Scientist: The target is a VOC domain-containing protein: MKNVTVSWFEIPVQNMERAIAFYETVFDCKLHRQQMGEIDMAWFPWDEAGKGAGGSLVKNDEFYLPSADGVQIYFSSENVDTEIAKVGKAGGKVLSPKKEIAPDIGFMALFMDTEGNRISLHSNQ

The starting binder is a nanobody: QVQLVESGGALVQPGGSLRLSCAASGFTSRIKLIRWYRQAPGKEREWVAGMFVIGGLISYEDSVKGRFTISRDDARNTVYLQMNSLKPEDTAVYYCNVFSGEDYWGQGTQVTVSS

Predicted starting complex, target first:
């Protein structure tokens, strides 16, 4: 049986500066800009030795379009209330406040970022 | 201890070909982005071609599309730029750039296209 994992995630954006400000506020982190031709990127902090995939915000009008109806990314959190409490003031919209998924599965919350992407959070408490 | 060493720059006639190499050593983290830039006298450095290693995305500046090809030899830890149908406008110092947590630059190799 083959193990399937994510190597890299990308969140499409229309306004990179606005999106950076939003995610830096919500996750209390610093994103790092990188560019490759017309592809503009902002990389999330990533510990390559740790668990999980790295990823970036990405802007390129040819290939990347924000959507509320697309693939769901679940960011890990110690407690999803921490991030959710910041979403509104950062310019996004809370779509689902913290709720329990099931015993031993943990909690989730949903928000819409400033670009129109639907994003999920997961925590064990 | 990270080093990028470009080679392969030469004087060539219009319509000619060159292959530039960028030998990378000393990296302790996975290389994530590989890019070629060029700088003509009196001009700003401009992006030419790039490769996003994880996703395999390759992109080129419009004026070199179809003439230049970026590639990588993982076994030799070397990046290439194949340059075909060279024009006088391609005359520049060509720089290899690698991102692996931070940006690293080579010293450049001179390409001159002149009849």
């Amino acid at each position: 049986m083959k193990n399937v994992t994510v190597s890299w995630f990308e969140i499409p954006v229309q306004n990179m500066e606005r999106a950076i400000a939003f995610y830096e506020t919500v996750f209390d982190c610093k994103l790092h800009r990188q560019q490759m031709g017309e592809i503009d990127m902002a990389w999330f902090p990533w510990d390559e030795a740790g668990k999980g995939a790295g990823g970036s915000l990405v802007k390129n009008d040819e290939f990347y379009l924000p959507s509320a109806d697309g693939v769901q990314i679940y960011f890990s959190s110690e407690n999803v209330d921490t991030e959710i409490a910041k979403v509104g003031k950062a310019g996004g919209k809370v779509l689902s406040p913290k709720k329990e998924i099931a015993p031993d599965i943990g909690f989730m919350a949903l928000f819409m970022d400033t670009e129109g992407n639907r994003i999920s959070l997961h925590s064990n408490q | 201890q990270v080093q990028l060493v470009e080679s392969g720059g030469a004087l060539v006639q219009p319509g000619g070909s060159l292959r530039l190499s960028c030998a990378a050593s000393g990296f302790t983290s996975r290389i994530k982005l590989i890019r070629w830039y060029r700088q003509a006298p009196g001009k700003e450095r401009e992006w030419v071609a790039g490769m996003f290693v994880i996703g395999g995305l390759i992109s080129y500046e419009d004026s070199v599309k179809g003439r230049f090809t970026i590639s990588r030899d993982d076994a030799r830890n070397t990046v290439y730029l194949q340059m075909n149908s060279l024009k006088p406008e391609d005359t520049a110092v060509y720089y290899c750039n690698v991102f692996s947590g931070e940006d690293y630059w080579g010293q450049g190799t001179q390409v001159t296209v002149s009849s």

Where do they meet?

Colleague: On target strands bearing Q34, M36, I39, M41 and W43, and loops bearing W8, W46, E48, F63 and Y64. Numbering is sequential along each chain, with no antibody scheme. All structures and binding effects here are predictions, so experiments might show something different.

Scientist: What does L57Y do in the binder's CDR2?

Colleague: L57 rests against target M36 and I39. Predicted binding is improved, and this becomes the working design. Tyrosine keeps the I39 contact and hydrogen-bonds to target E10, which may explain the gain.

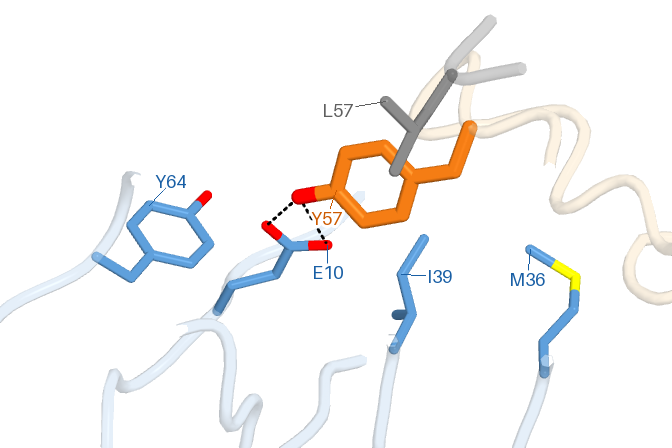
L57Y near target E10, M36, I39 and Y64, with the old side chain gray, the new one orange and target residues blue. In every panel, a dashed line is a polar contact in that particular model; the text follows the consensus of the predictions, so the two can differ.

Scientist: And adding F52I, I54P and F99W?

Colleague: In CDR2, F52 touches target W8, M41 and W43, and I54 touches W8. CDR3's F99 meets target H32, Q34 and W43. This is a better predicted binder, and all three carry forward. I52 contacts target M36 and M41, P54 spans W8, W43 and W46, and W99 keeps the same partners. Proline's compact ring may suit those tryptophans, though this design cannot separate the replacements.

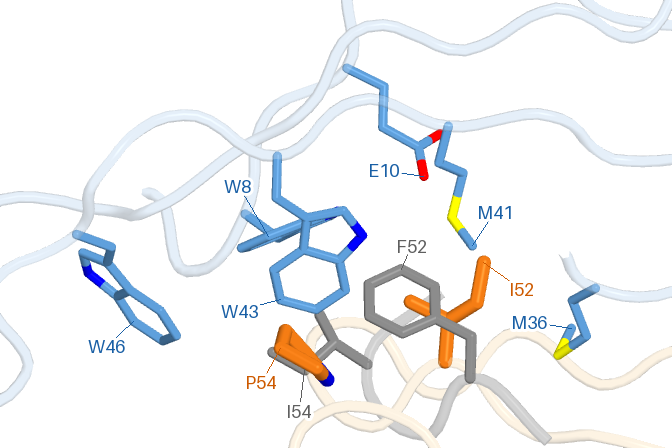
F52I and I54P among target W8, M36, M41, W43 and W46.

Scientist: What about G50E, I52L and P54K in CDR2?

Colleague: G50 grazes target M36, I52 touches both methionines, and P54 meets the tryptophans. Predicted affinity is lower, so the working design stays. E50 contacts target M36, L52 meets W8, M41 and W43, and K54 retains only W8. The binder shifts and its R35 loses hydrogen bonds to target Q34 and Q35, perhaps because the new charges suit this nonpolar patch poorly.

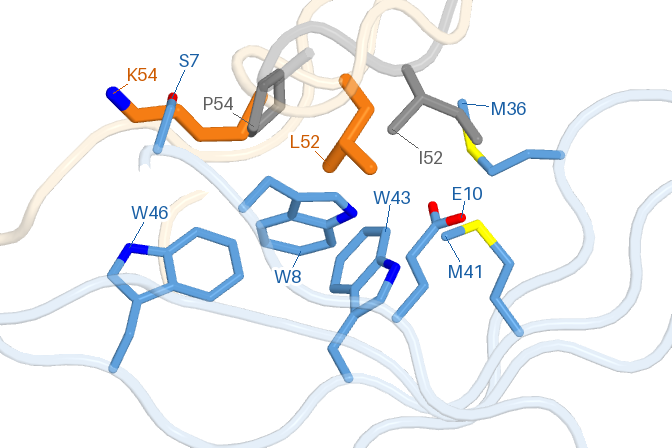
I52L and P54K beside target W8, M41, W43 and W46.

Scientist: How does S59W fare?

Colleague: S59, in CDR2, only brushes target M36. Predicted binding is essentially unchanged, and serine stays. Tryptophan reaches target M36, I39 and F63, but binder I52 loses M36 and Y57 loses I39, so gains and losses may cancel.

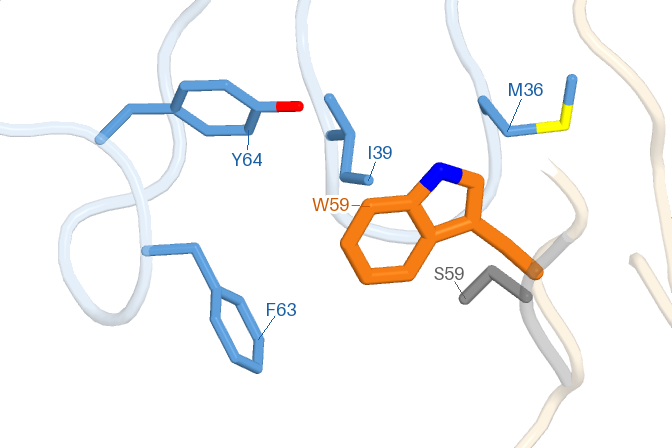
S59W with target M36, I39, F63 and Y64.

Scientist: Suppose S29A, I52M and G55L come together?

Colleague: CDR1's S29 skims target E48, I52 lies against the methionines, and CDR2's G55 has no lasting contact. The combination is computed to be unfavorable and is dropped. A29 has no stable partner, M52 meets target W8 and W43, and L55 meets W8. Reduced packing on the target methionines may be the cost.

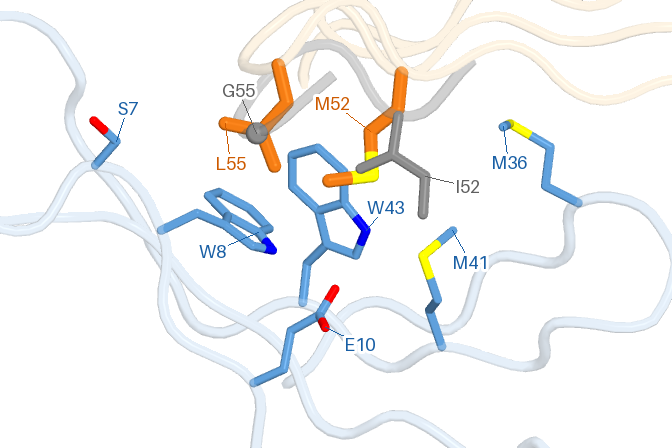
I52M and G55L near target W8, M36, M41 and W43.

Scientist: And I52M with P54I and W99F?

Colleague: I52 covers the target methionines, P54 the tryptophans, and W99 target H32, Q34 and W43. Predicted binding is greatly reduced, so none is kept. M52 touches only target W8, I54 trades W43 for S7, and F99 keeps the same partners. Poorer coverage of the hydrophobic center plausibly contributes.

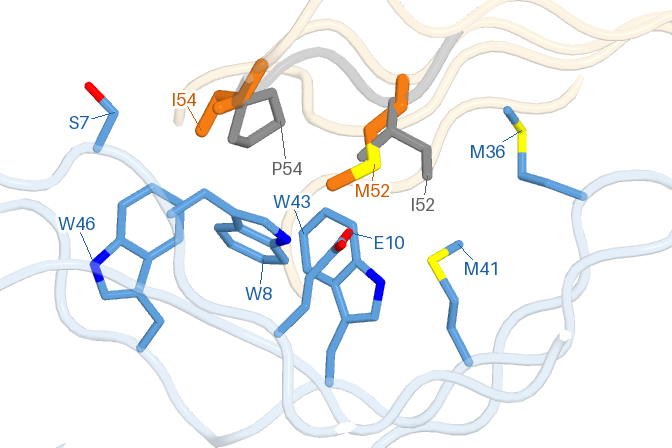
I52M and P54I with target S7, W8, M36, M41, W43 and W46.

Scientist: What happens with L33I, M51W and I52T?

Colleague: CDR1's L33 sits against target Q34, M41 and W43, CDR2's M51 grazes M36, and I52 touches M36 and M41. This is a poorer predicted binder and is set aside. I33 exchanges target M41 for M36, W51 remains peripheral, and T52 meets I39 and M41. The binder shifts and loses R35's bond to the target backbone, a possible cause.

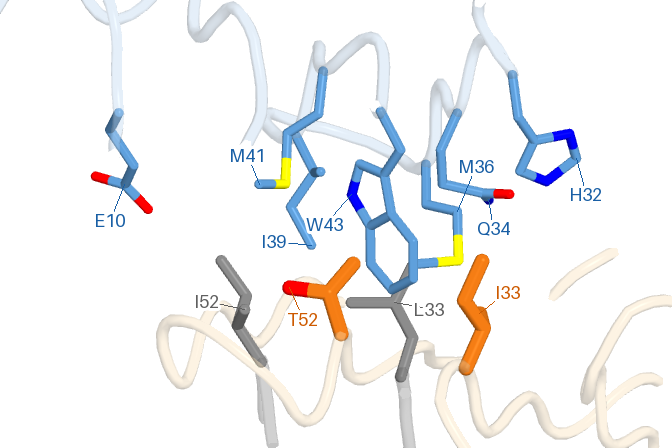
I52T and L33I near target Q34, M36, I39, M41 and W43.

Scientist: What about L33I alone?

Colleague: Again, L33 starts against target Q34, M41 and W43. Predicted affinity is lower, so leucine stays. I33 loses M41, binder R35 loses its bond to target Q35, and binder W99 leaves Q34. Branching nearer the backbone may disturb this close fit.

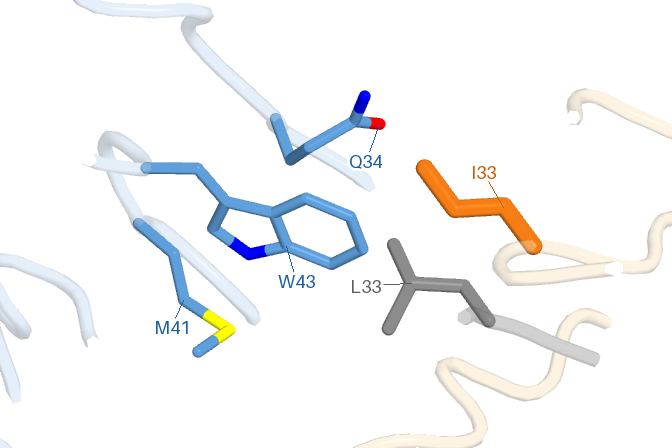
L33I beside target Q34, M41 and W43.

Scientist: And R30I in CDR1?

Colleague: R30 lies against target E48 and hydrogen-bonds to it through its own backbone. Predicted binding is about the same, and the working design stands. Isoleucine preserves both interactions, suggesting the positive charge is dispensable.

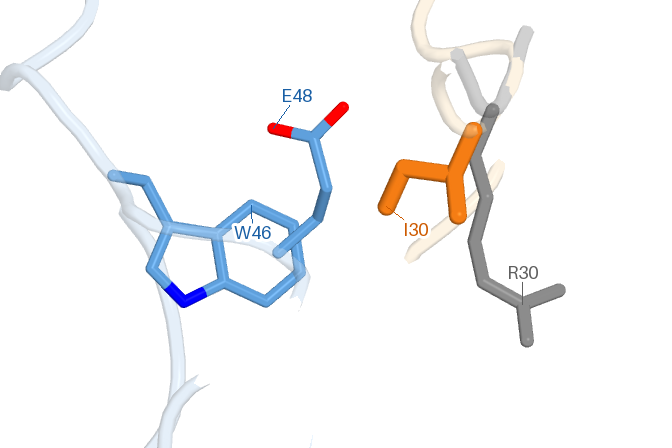
R30I with target W46 and E48.

Scientist: How do S29N, R30N and K32L behave in that loop?

Colleague: S29 brushes target E48, R30 bonds to it, and K32 forms a salt bridge with it while touching W43 and W46. Predicted binding is reduced, and these are discarded. N29 contacts E48, N30 meets W46, and L32 keeps both tryptophans. Losing the E48 contacts from positions 30 and 32 may contribute, as may binder P54 leaving W43.

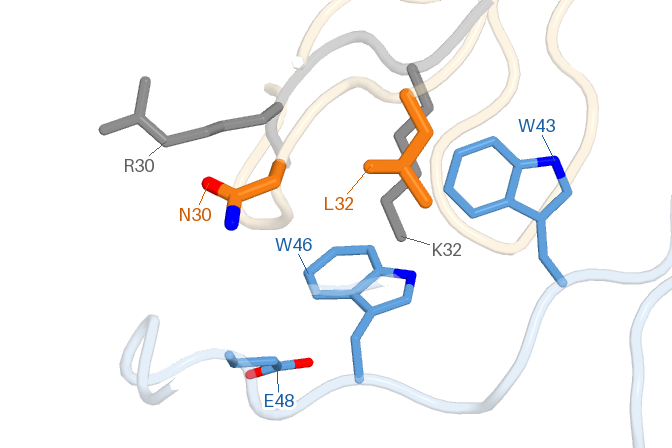
K32L and R30N near target W43, W46 and E48.

Scientist: What does D103N do?

Colleague: D103, in CDR3, scarcely reaches target Q34. The replacement is computed to be neutral and is not adopted. Asparagine is equally marginal, so charge probably matters little here.

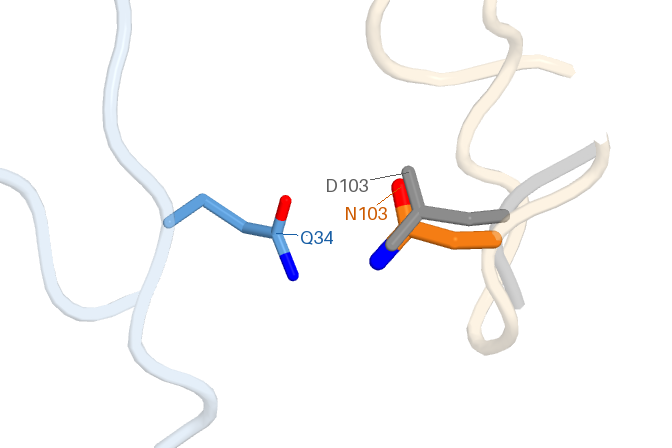
D103N beside target Q34.

Scientist: And Y57V?

Colleague: Y57 now touches target M36 and I39, without its earlier E10 bond. Predicted affinity holds about level, and tyrosine stays. Valine merely skims M36, while binder I52 gains target W8, possibly compensating.

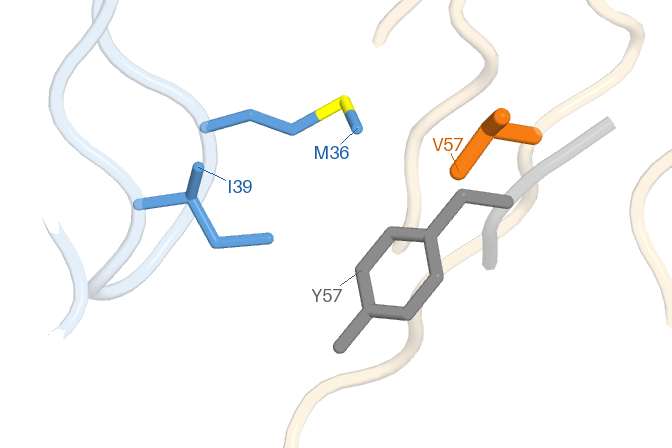
Y57V with target M36 and I39.

Scientist: What about R35T in CDR1?

Colleague: R35 hydrogen-bonds to target Q34 and the backbone of Q35, and leans on M36. This is a far poorer predicted binder, so arginine remains. The design cannot be placed reliably on the target. Threonine is probably too short to anchor that strand.

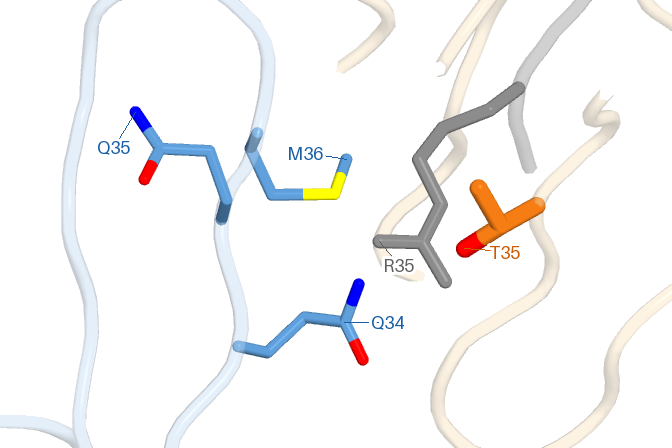
R35T near target Q34, Q35 and M36.

Scientist: What does W99F do alone?

Colleague: W99 touches target H32, Q34 and W43. Predicted affinity is lower, so tryptophan stays. F99 keeps the same partners, so contacts do not explain the loss, but the larger ring may cover them better.

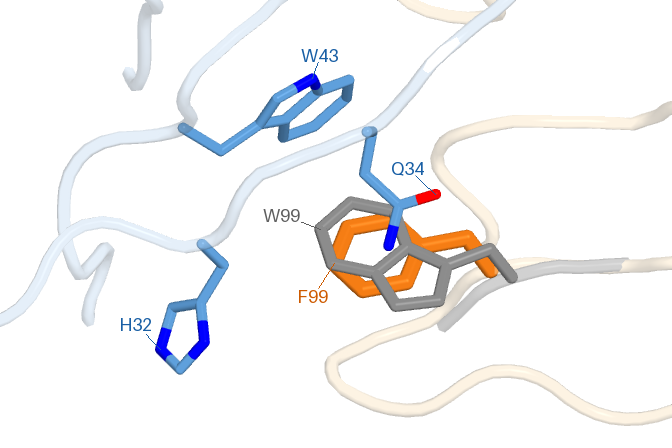
W99F beside target H32, Q34 and W43.

Scientist: How about R30Q, L33M and G50I?

Colleague: R30 bonds to target E48, L33 meets Q34, M41 and W43, and G50 grazes M36. The set is computed to be strongly unfavorable and is dropped. No dependable bound arrangement emerges, so contacts cannot explain the loss.

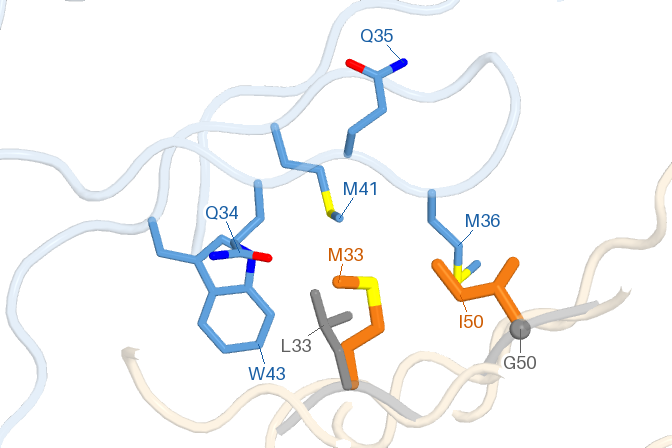
L33M and G50I laid onto the earlier design's pose, near target Q34, Q35, M36, M41 and W43.

Scientist: And R30I, Y57V and S59W together?

Colleague: R30 bonds to target E48, Y57 touches M36 and I39, and S59 brushes M36. Predicted binding is improved, making this the working design, although each replacement alone is neutral. I30 touches target W46 and E48 without the backbone bond, V57 has no persistent contact, and W59 spans target M36, I39, F63 and now Y64. The smaller valine may give tryptophan room to settle, though I30 could also contribute.

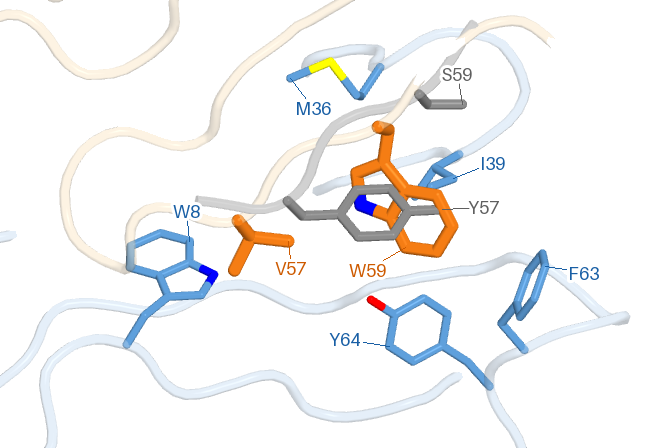
S59W and Y57V with target W8, M36, I39, F63 and Y64.

Scientist: Which design is best overall?

Colleague: The one carrying R30I, F52I, I54P, L57V, S59W and F99W: QVQLVESGGALVQPGGSLRLSCAASGFTSIIKLIRWYRQAPGKEREWVAGMIVPGGVIWYEDSVKGRFTISRDDARNTVYLQMNSLKPEDTAVYYCNVWSGEDYWGQGTQVTVSS

It is a far better predicted binder than the start, with moderate confidence in its interface.

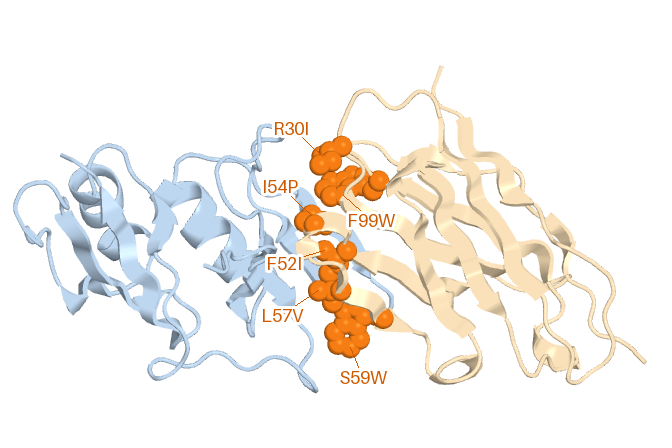
The final complex, with the target pale blue, the binder pale orange and changed side chains as orange spheres.

Scientist: So what does this target want?

Colleague: The predictions favor hydrophobic packing around a polar anchor, with binder R35 bonding to target Q34 and the Q35 backbone, and binder L33 fitting against target M41 and W43. They favor compact I52 and P54 by the target tryptophans, K32 along target W43 and W46, and tryptophan at 99 over target H32, Q34 and W43. Binder W59 reaching target F63 and Y64 is favored together with V57 and I30. They disfavor threonine at 35, isoleucine at 33, phenylalanine at 99, and combinations that put charges at 50 and 54 or pull both 30 and 32 away from target E48.